Tuning a helical minibinder against a fungal aegerolysin

The starting design is a 68-residue helical minibinder that sits with its second and fourth helices against an aegerolysin type hemolysin from Ophiocordyceps sinensis.

Target sequence: MAYGQWIMLLITNSIETQIRVQNAQLNFGKFYRGGNKDVEIPLAEVDQVGIPWGAEEQLSSCGRSDAAAGTMGFVDLYDEDTKVCRISWSCPWGAYPNTLKIDDYDPERSQYSVQVEHGDFTSGPIGEVFVNITPNN

Starting binder: MTLEELLKLMNENLEVSNQDIDKAQEKIMKKFKKNKSFTKLEEEVLEKIVSYFPEFKDFYEEKIKEYQ

Helix 2 of the binder supplies mostly polar contacts, reaching the target's Leu26 to Gly29, where a strand runs into a loop, and a second target loop that begins around Arg64. Helix 4 lays aromatic side chains against the target's Phe28, Ala68, Ala69 and Trp93. All structures and effects here are computed by comparing predicted interfaces, and none is measured. Each round mutates the best design so far, called the template, and is judged against it.

Round 1 tests Q19S, which is predicted to diminish binding sharply. The binder's Gln19, on helix 2, hydrogen bonds to the target backbone at Leu26, Asn27 and Gly29, and also to Arg64. Serine only grazes Asn27, and the binder's Lys30 and Tyr60 lose their contacts too. A short hydroxyl side chain probably cannot replace a long amide that both donates and accepts hydrogen bonds.

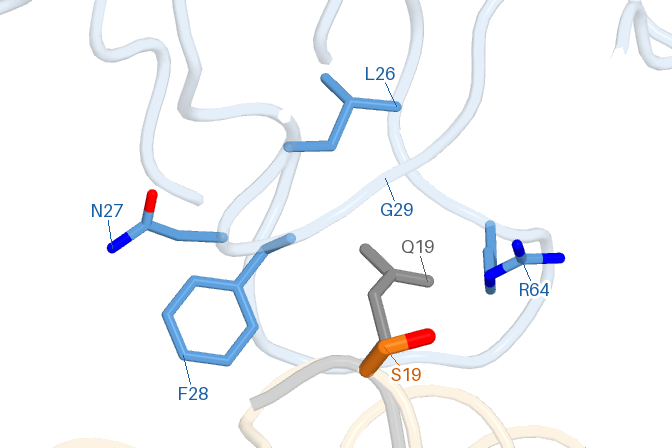
Q19S near target Leu26 to Gly29 and Arg64, with the old side chain gray, the new one orange and target residues blue. These views use one predicted model apiece and draw its polar contacts as dashes; the text follows the consensus of the predictions, so the two can differ.

In round 2, D22W ranks far lower. Asp22, a helical turn further along the binder, forms a salt bridge with target Arg64, hydrogen bonds to the Gly29 backbone and rests against Phe28. With tryptophan, the complex cannot be modelled reliably. Both the lost charge and the added bulk may contribute.

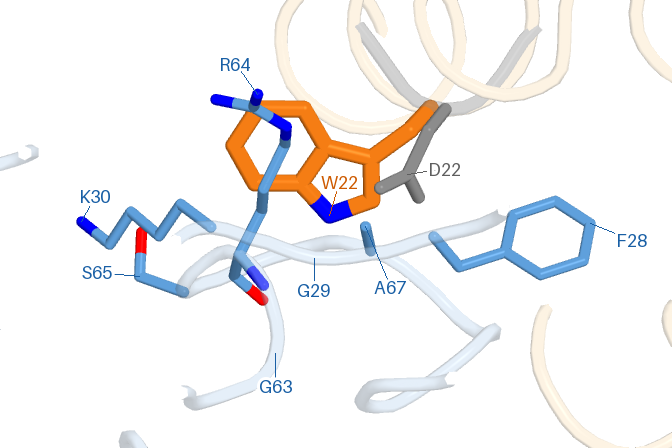
D22W overlaid on the template's pose, among target Phe28, Gly29 and Arg64.

K23W, in round 3, is predicted to be very damaging. The binder's Lys23 lies against target Arg64 despite their shared positive charge. Removing that repulsion might seem helpful, yet the tryptophan variant has no dependable placement. The contacts do not explain why.

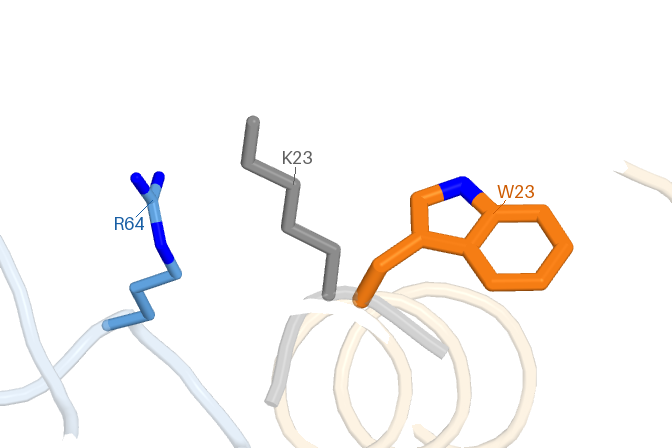
K23W beside target Arg64.

Round 4 tries D22V, and predicted binding falls steeply. Valine is close to aspartate in size, but again no trustworthy complex emerges. Since small and large hydrophobic residues both fare badly, the likely common cause is loss of the carboxylate that links target Arg64 and Gly29.

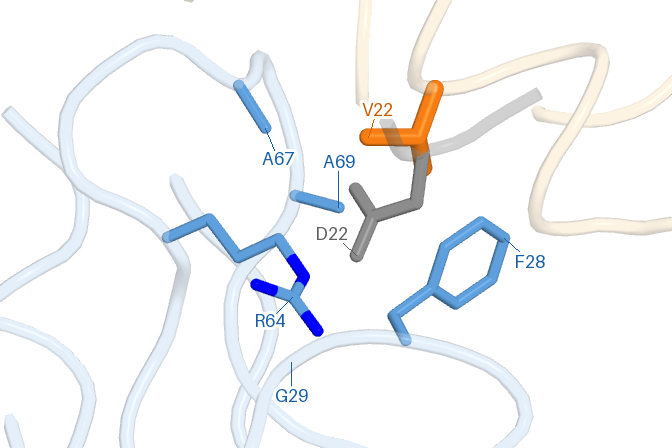
D22V near target Phe28, Gly29 and Arg64.

E26L follows in round 5 and ranks well below the template. Glu26, on binder helix 2, packs against target Arg64, and with leucine the binder's position becomes uncertain. An acidic group may matter beside this arginine even without a direct salt bridge.

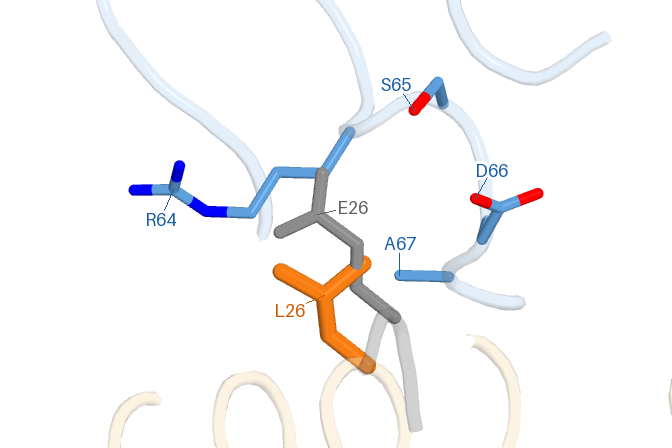
E26L next to the target loop from Arg64 to Ala67.

Round 6 combines E26Y+M29K+D58L, which is predicted to diminish binding greatly. In the template, Glu26 meets target Arg64, Met29 lies against target Asp66, and Asp58 on helix 4 brushes target Trp93. The variant cannot be placed with confidence. Losing the acid at position 26 echoes the previous round, but any of the three mutations could be responsible.

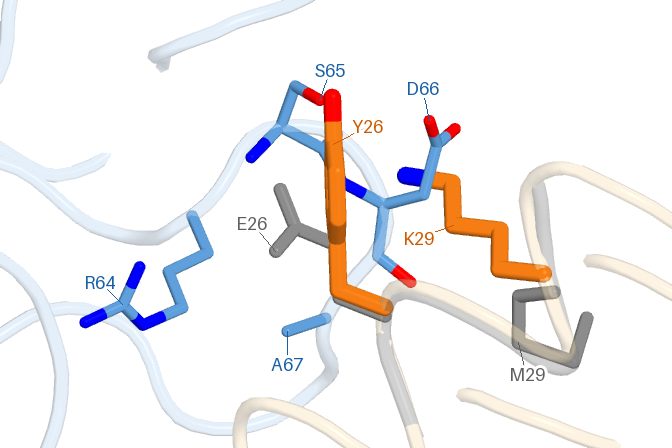
E26Y and M29K overlaid on the template's pose, along target Arg64 to Ala67.

With Y60R, round 7 ranks much lower. Tyr60 on binder helix 4 touches target Ala68, whereas arginine makes no consistent contact, and the binder's Lys30 also leaves target Asp66. A flexible, charged chain is probably a poor substitute for a ring beside a small nonpolar residue.

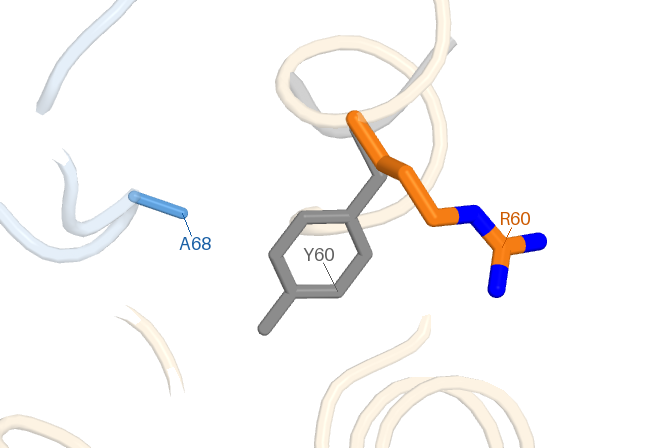
Y60R near target Ala68.

Round 8 introduces F56W, which is predicted to boost binding. Like the phenylalanine it replaces on helix 4, Trp56 packs against target Phe28, Ala68 and Ala69. The larger ring plausibly covers this hydrophobic patch more fully, since the alanines leave room. Nearby, the binder's Asp58 settles against target Trp93 while Glu62 eases away. The F56W design becomes the template.

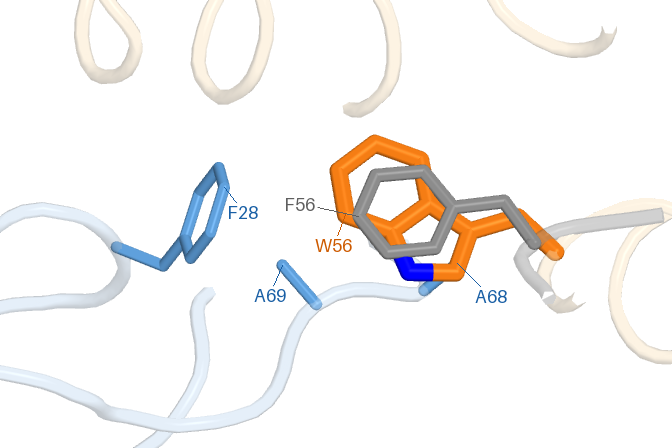
F56W against target Phe28, Ala68 and Ala69.

In round 9, M29I is predicted to be strongly damaging. The binder's Met29 rests on target Asp66, and the isoleucine variant yields no reliable complex. Isoleucine is shorter and branches near the backbone, which could alter the fit in this template, but the contacts offer no firm explanation.

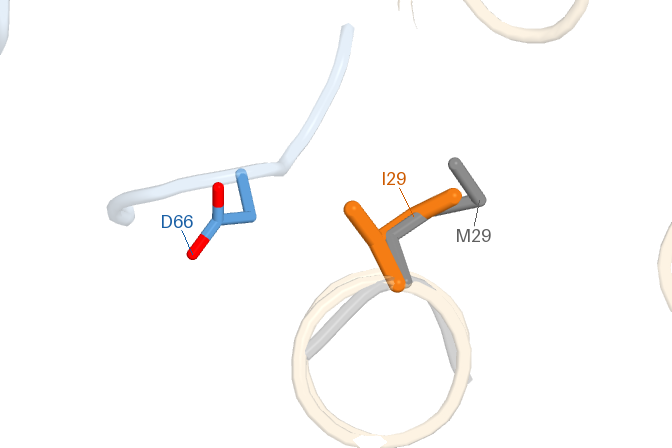
M29I overlaid on the template's pose, beside target Asp66.

D58N, in round 10, ranks far lower. The binder's Asp58 now packs against target Trp93, and swapping its carboxylate for an amide leaves the binding mode unresolved. Shape hardly changes, so charge may matter, although Asp58 has no salt bridge to the target that would account for it.

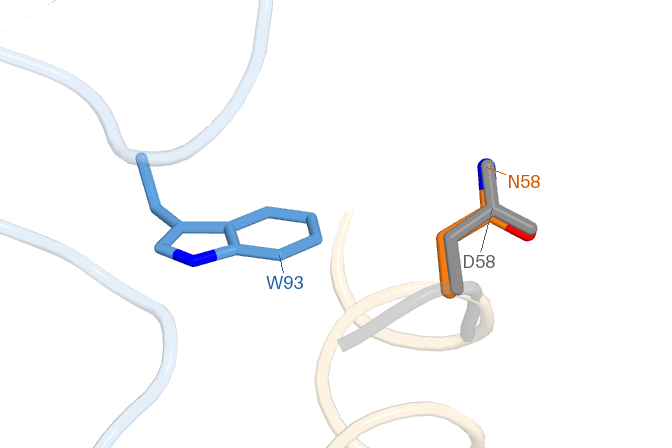
D58N overlaid on the template's pose, beside target Trp93.

Round 11 makes F59I, with a large predicted loss of binding. Phe59 on binder helix 4 spans target Asp66, Ala67, Ala68 and Trp93. With isoleucine there is no convincing arrangement of the two proteins. Hydrophobicity alone seems insufficient where a broad, flat ring bridges separate target loops.

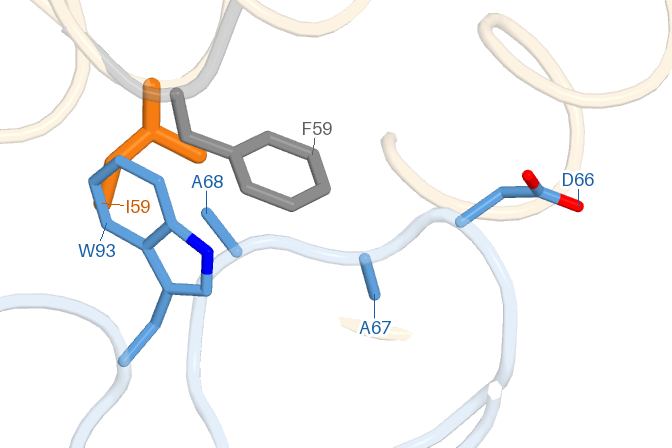
F59I overlaid on the template's pose, among target Asp66, Ala67, Ala68 and Trp93.

Round 12 repeats Q19S on the Trp56 template, and it again ranks far lower. Here the binder's Gln19 hydrogen bonds to target Arg64 and the backbone of Leu26 and Gly29, while the serine variant cannot be positioned reliably. The larger ring on helix 4 apparently does not compensate for losing this polar anchor.

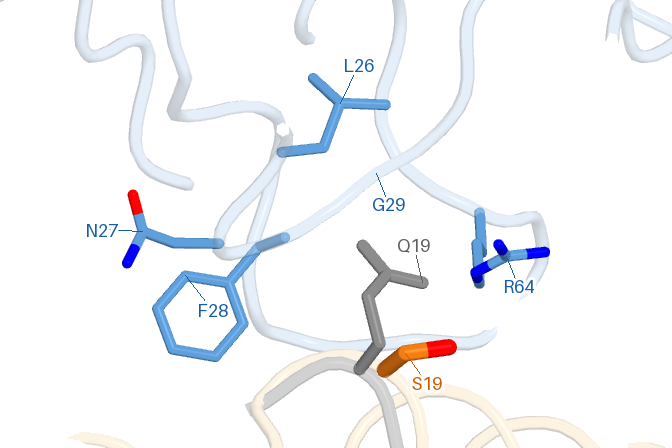
Q19S overlaid on the template's pose, near target Leu26 to Gly29 and Arg64.

E26D, in round 13, is predicted to be advantageous. In the template, the binder's Glu26 packs on target Arg64 and hydrogen bonds to Ser65. Aspartate keeps the Arg64 contact and bonds instead to the backbone of Asp66, despite approaching that residue's negative charge. Unlike leucine or tyrosine, it preserves the acid, and its shorter reach may suit the loop backbone better. E26D joins F56W in the template.

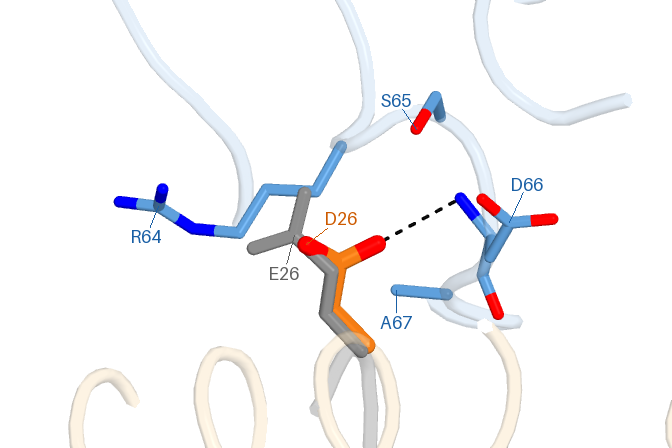
E26D against target Arg64, Ser65, Asp66 and Ala67.

In round 14, E62R is predicted to diminish binding severely. Glu62 on binder helix 4 only skims target Trp93, yet the arginine variant has no well-defined complex. So light a contact does not explain the effect, though the charge reversal could disturb the binder's own electrostatics.

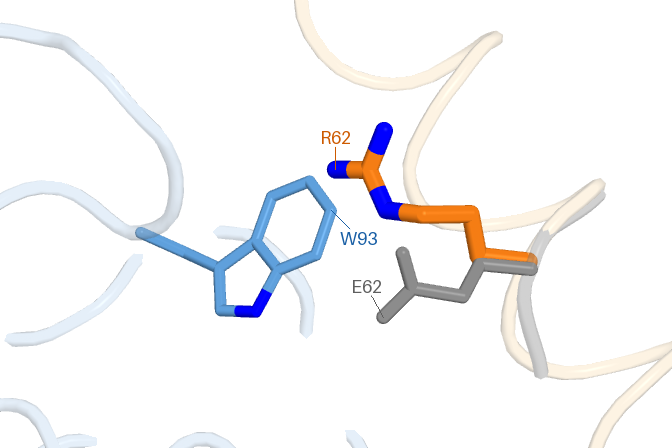
E62R overlaid on the template's pose, near target Trp93.

Round 15 brings N18Y+M29I+V50I, and the combination ranks higher. On helix 2, Tyr18 meets target Asn27 and Phe28 as asparagine did, but offers an aromatic surface, and Ile29 keeps the contact with target Asp66. Position 50, on helix 3, stays clear of the target with either residue. The binder's Asp26 now also packs on Asp66, and its Lys63 gains a salt bridge there. No single mutation can be credited. M29I was damaging alone on an earlier template, so either its effect depends on context or the other mutations outweigh it. All three enter the template.

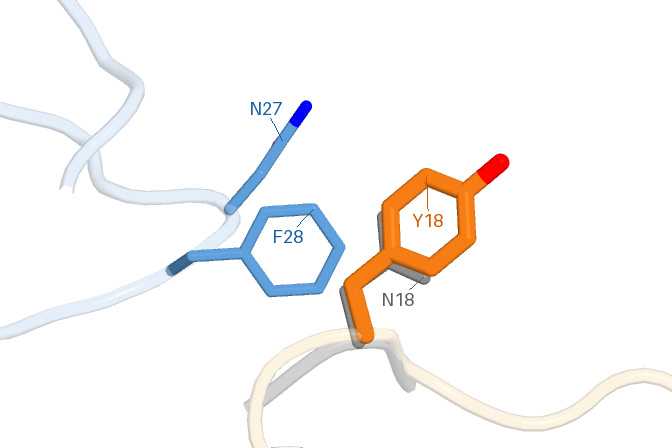
N18Y beside target Asn27 and Phe28.

Y18W+K30F+W56I, in round 16, is predicted to be highly damaging. It enlarges the binder's ring beside target Asn27 and Phe28, removes Trp56 from its hydrophobic patch, and replaces Lys30, which now hydrogen bonds to target Ser65 and forms a salt bridge with Asp66. No reliable complex results. The lost ring and lost charge are both plausible causes, and cannot be separated.

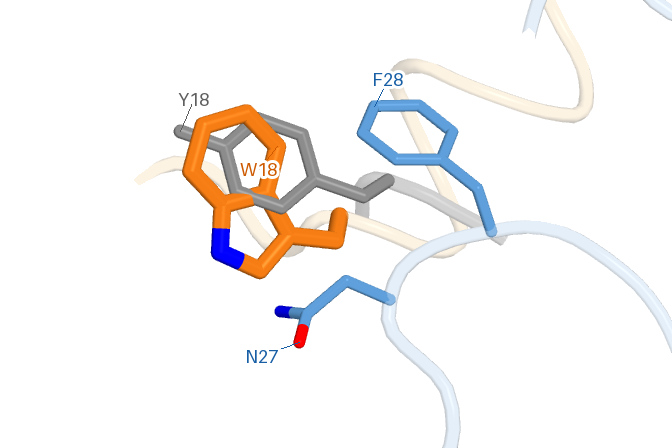
Y18W beside target Asn27 and Phe28.

Round 17 tests E55R+W56F+D58G, which ranks much lower. On binder helix 4, Arg55 still meets target Tyr96 and Phe56 still touches Phe28, Ala68 and Ala69, but Gly58 keeps only a faint contact with Trp93. Undoing F56W probably costs something, given round 8, and glycine tends to destabilize helices. The share of each mutation is unknown.

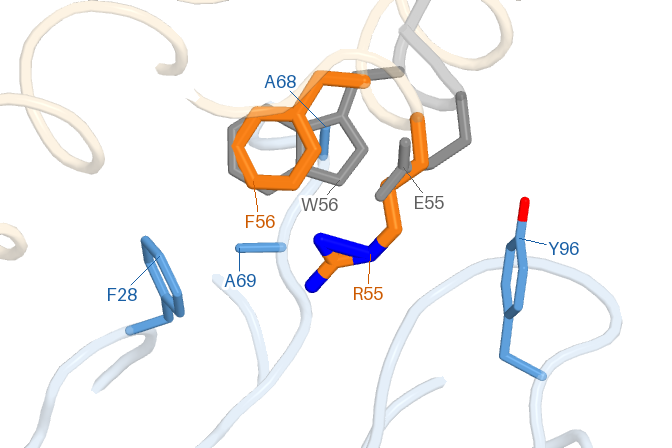
W56F and E55R near target Phe28, Ala68, Ala69 and Tyr96.

In round 18, predicted binding drops heavily with D22I+Q25Y+W56Y. The binder gives up Asp22's salt bridge to target Arg64, the large ring of Trp56, and Gln25, which packs on target Ala67 and Ala68 and hydrogen bonds to the Ala68 backbone. The variant's placement is uncertain. This agrees with the other hydrophobic substitutions at position 22, without isolating that cause.

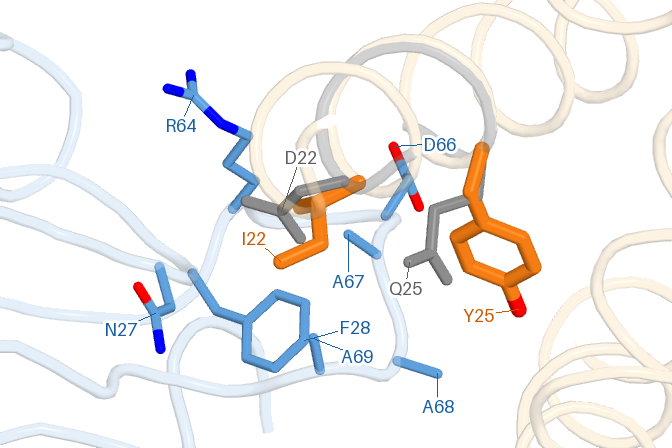
D22I and Q25Y overlaid on the template's pose, near target Phe28, Arg64 and Asp66 to Ala69.

Y18I+F53L+E62W, in round 19, ranks far below the template. The binder's Tyr18 and loop residue Phe53 both pack on target Phe28, and Glu62 in this template rests against target Trp93. The variant gives no credible complex. Stripping both rings from around Phe28 may be costly, but so may adding bulk or losing the acid at position 62.

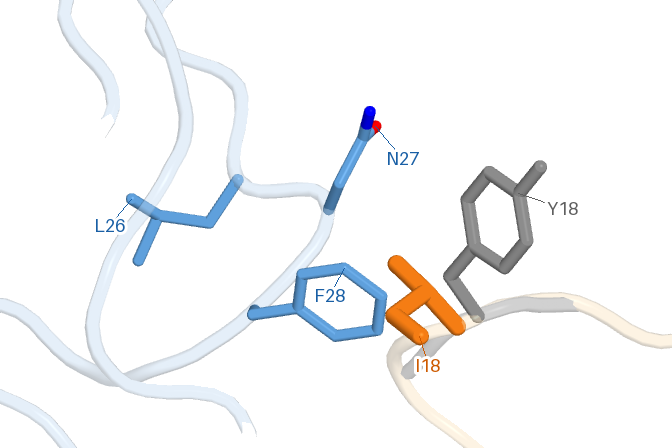
Y18I overlaid on the template's pose, beside target Leu26, Asn27 and Phe28.

The best design is therefore the template from round 15, carrying N18Y+E26D+M29I+V50I+F56W. It ranks far higher than the start, and its interface is predicted with confidence.

Final binder: MTLEELLKLMNENLEVSYQDIDKAQDKIIKKFKKNKSFTKLEEEVLEKIISYFPEWKDFYEEKIKEYQ

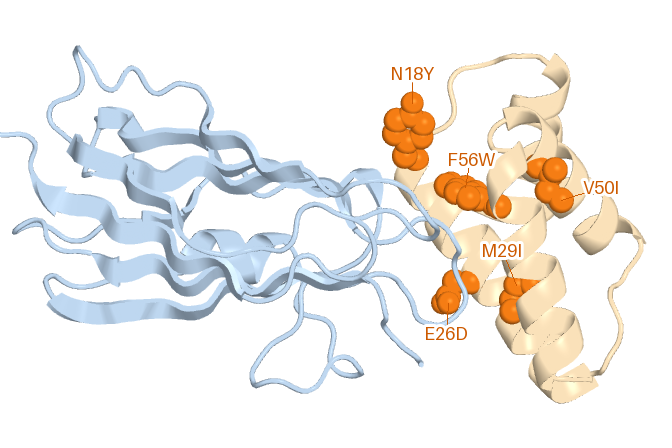
The final complex, with the target pale blue, the binder pale orange and side chains that differ from the start as orange spheres.

Against this target, the predictions favor precise polar contacts from helix 2 and broad aromatic ones from helix 4. The binder's Gln19 and Asp22 tie the target backbone around Gly29 to Arg64, so these positions call for a long amide and a carboxylate. Position 26 prefers aspartate to glutamate. Trp56 suits the patch of target Phe28, Ala68 and Ala69, while Phe59 bridges to target Trp93 and Tyr60 is better kept than made arginine. Binder Tyr18 and Phe53 flank Phe28, Gln25 bonds to the Ala68 backbone, and Lys30, Lys63 and Tyr67 surround target Asp66, though none of these was tested alone.

The predictions disfavor shortening Gln19, putting hydrophobic residues at binder positions 22, 23 or 26 around target Arg64, shrinking the rings at 56 and 59, and removing the acids at 58 and 62, even though their contacts look modest.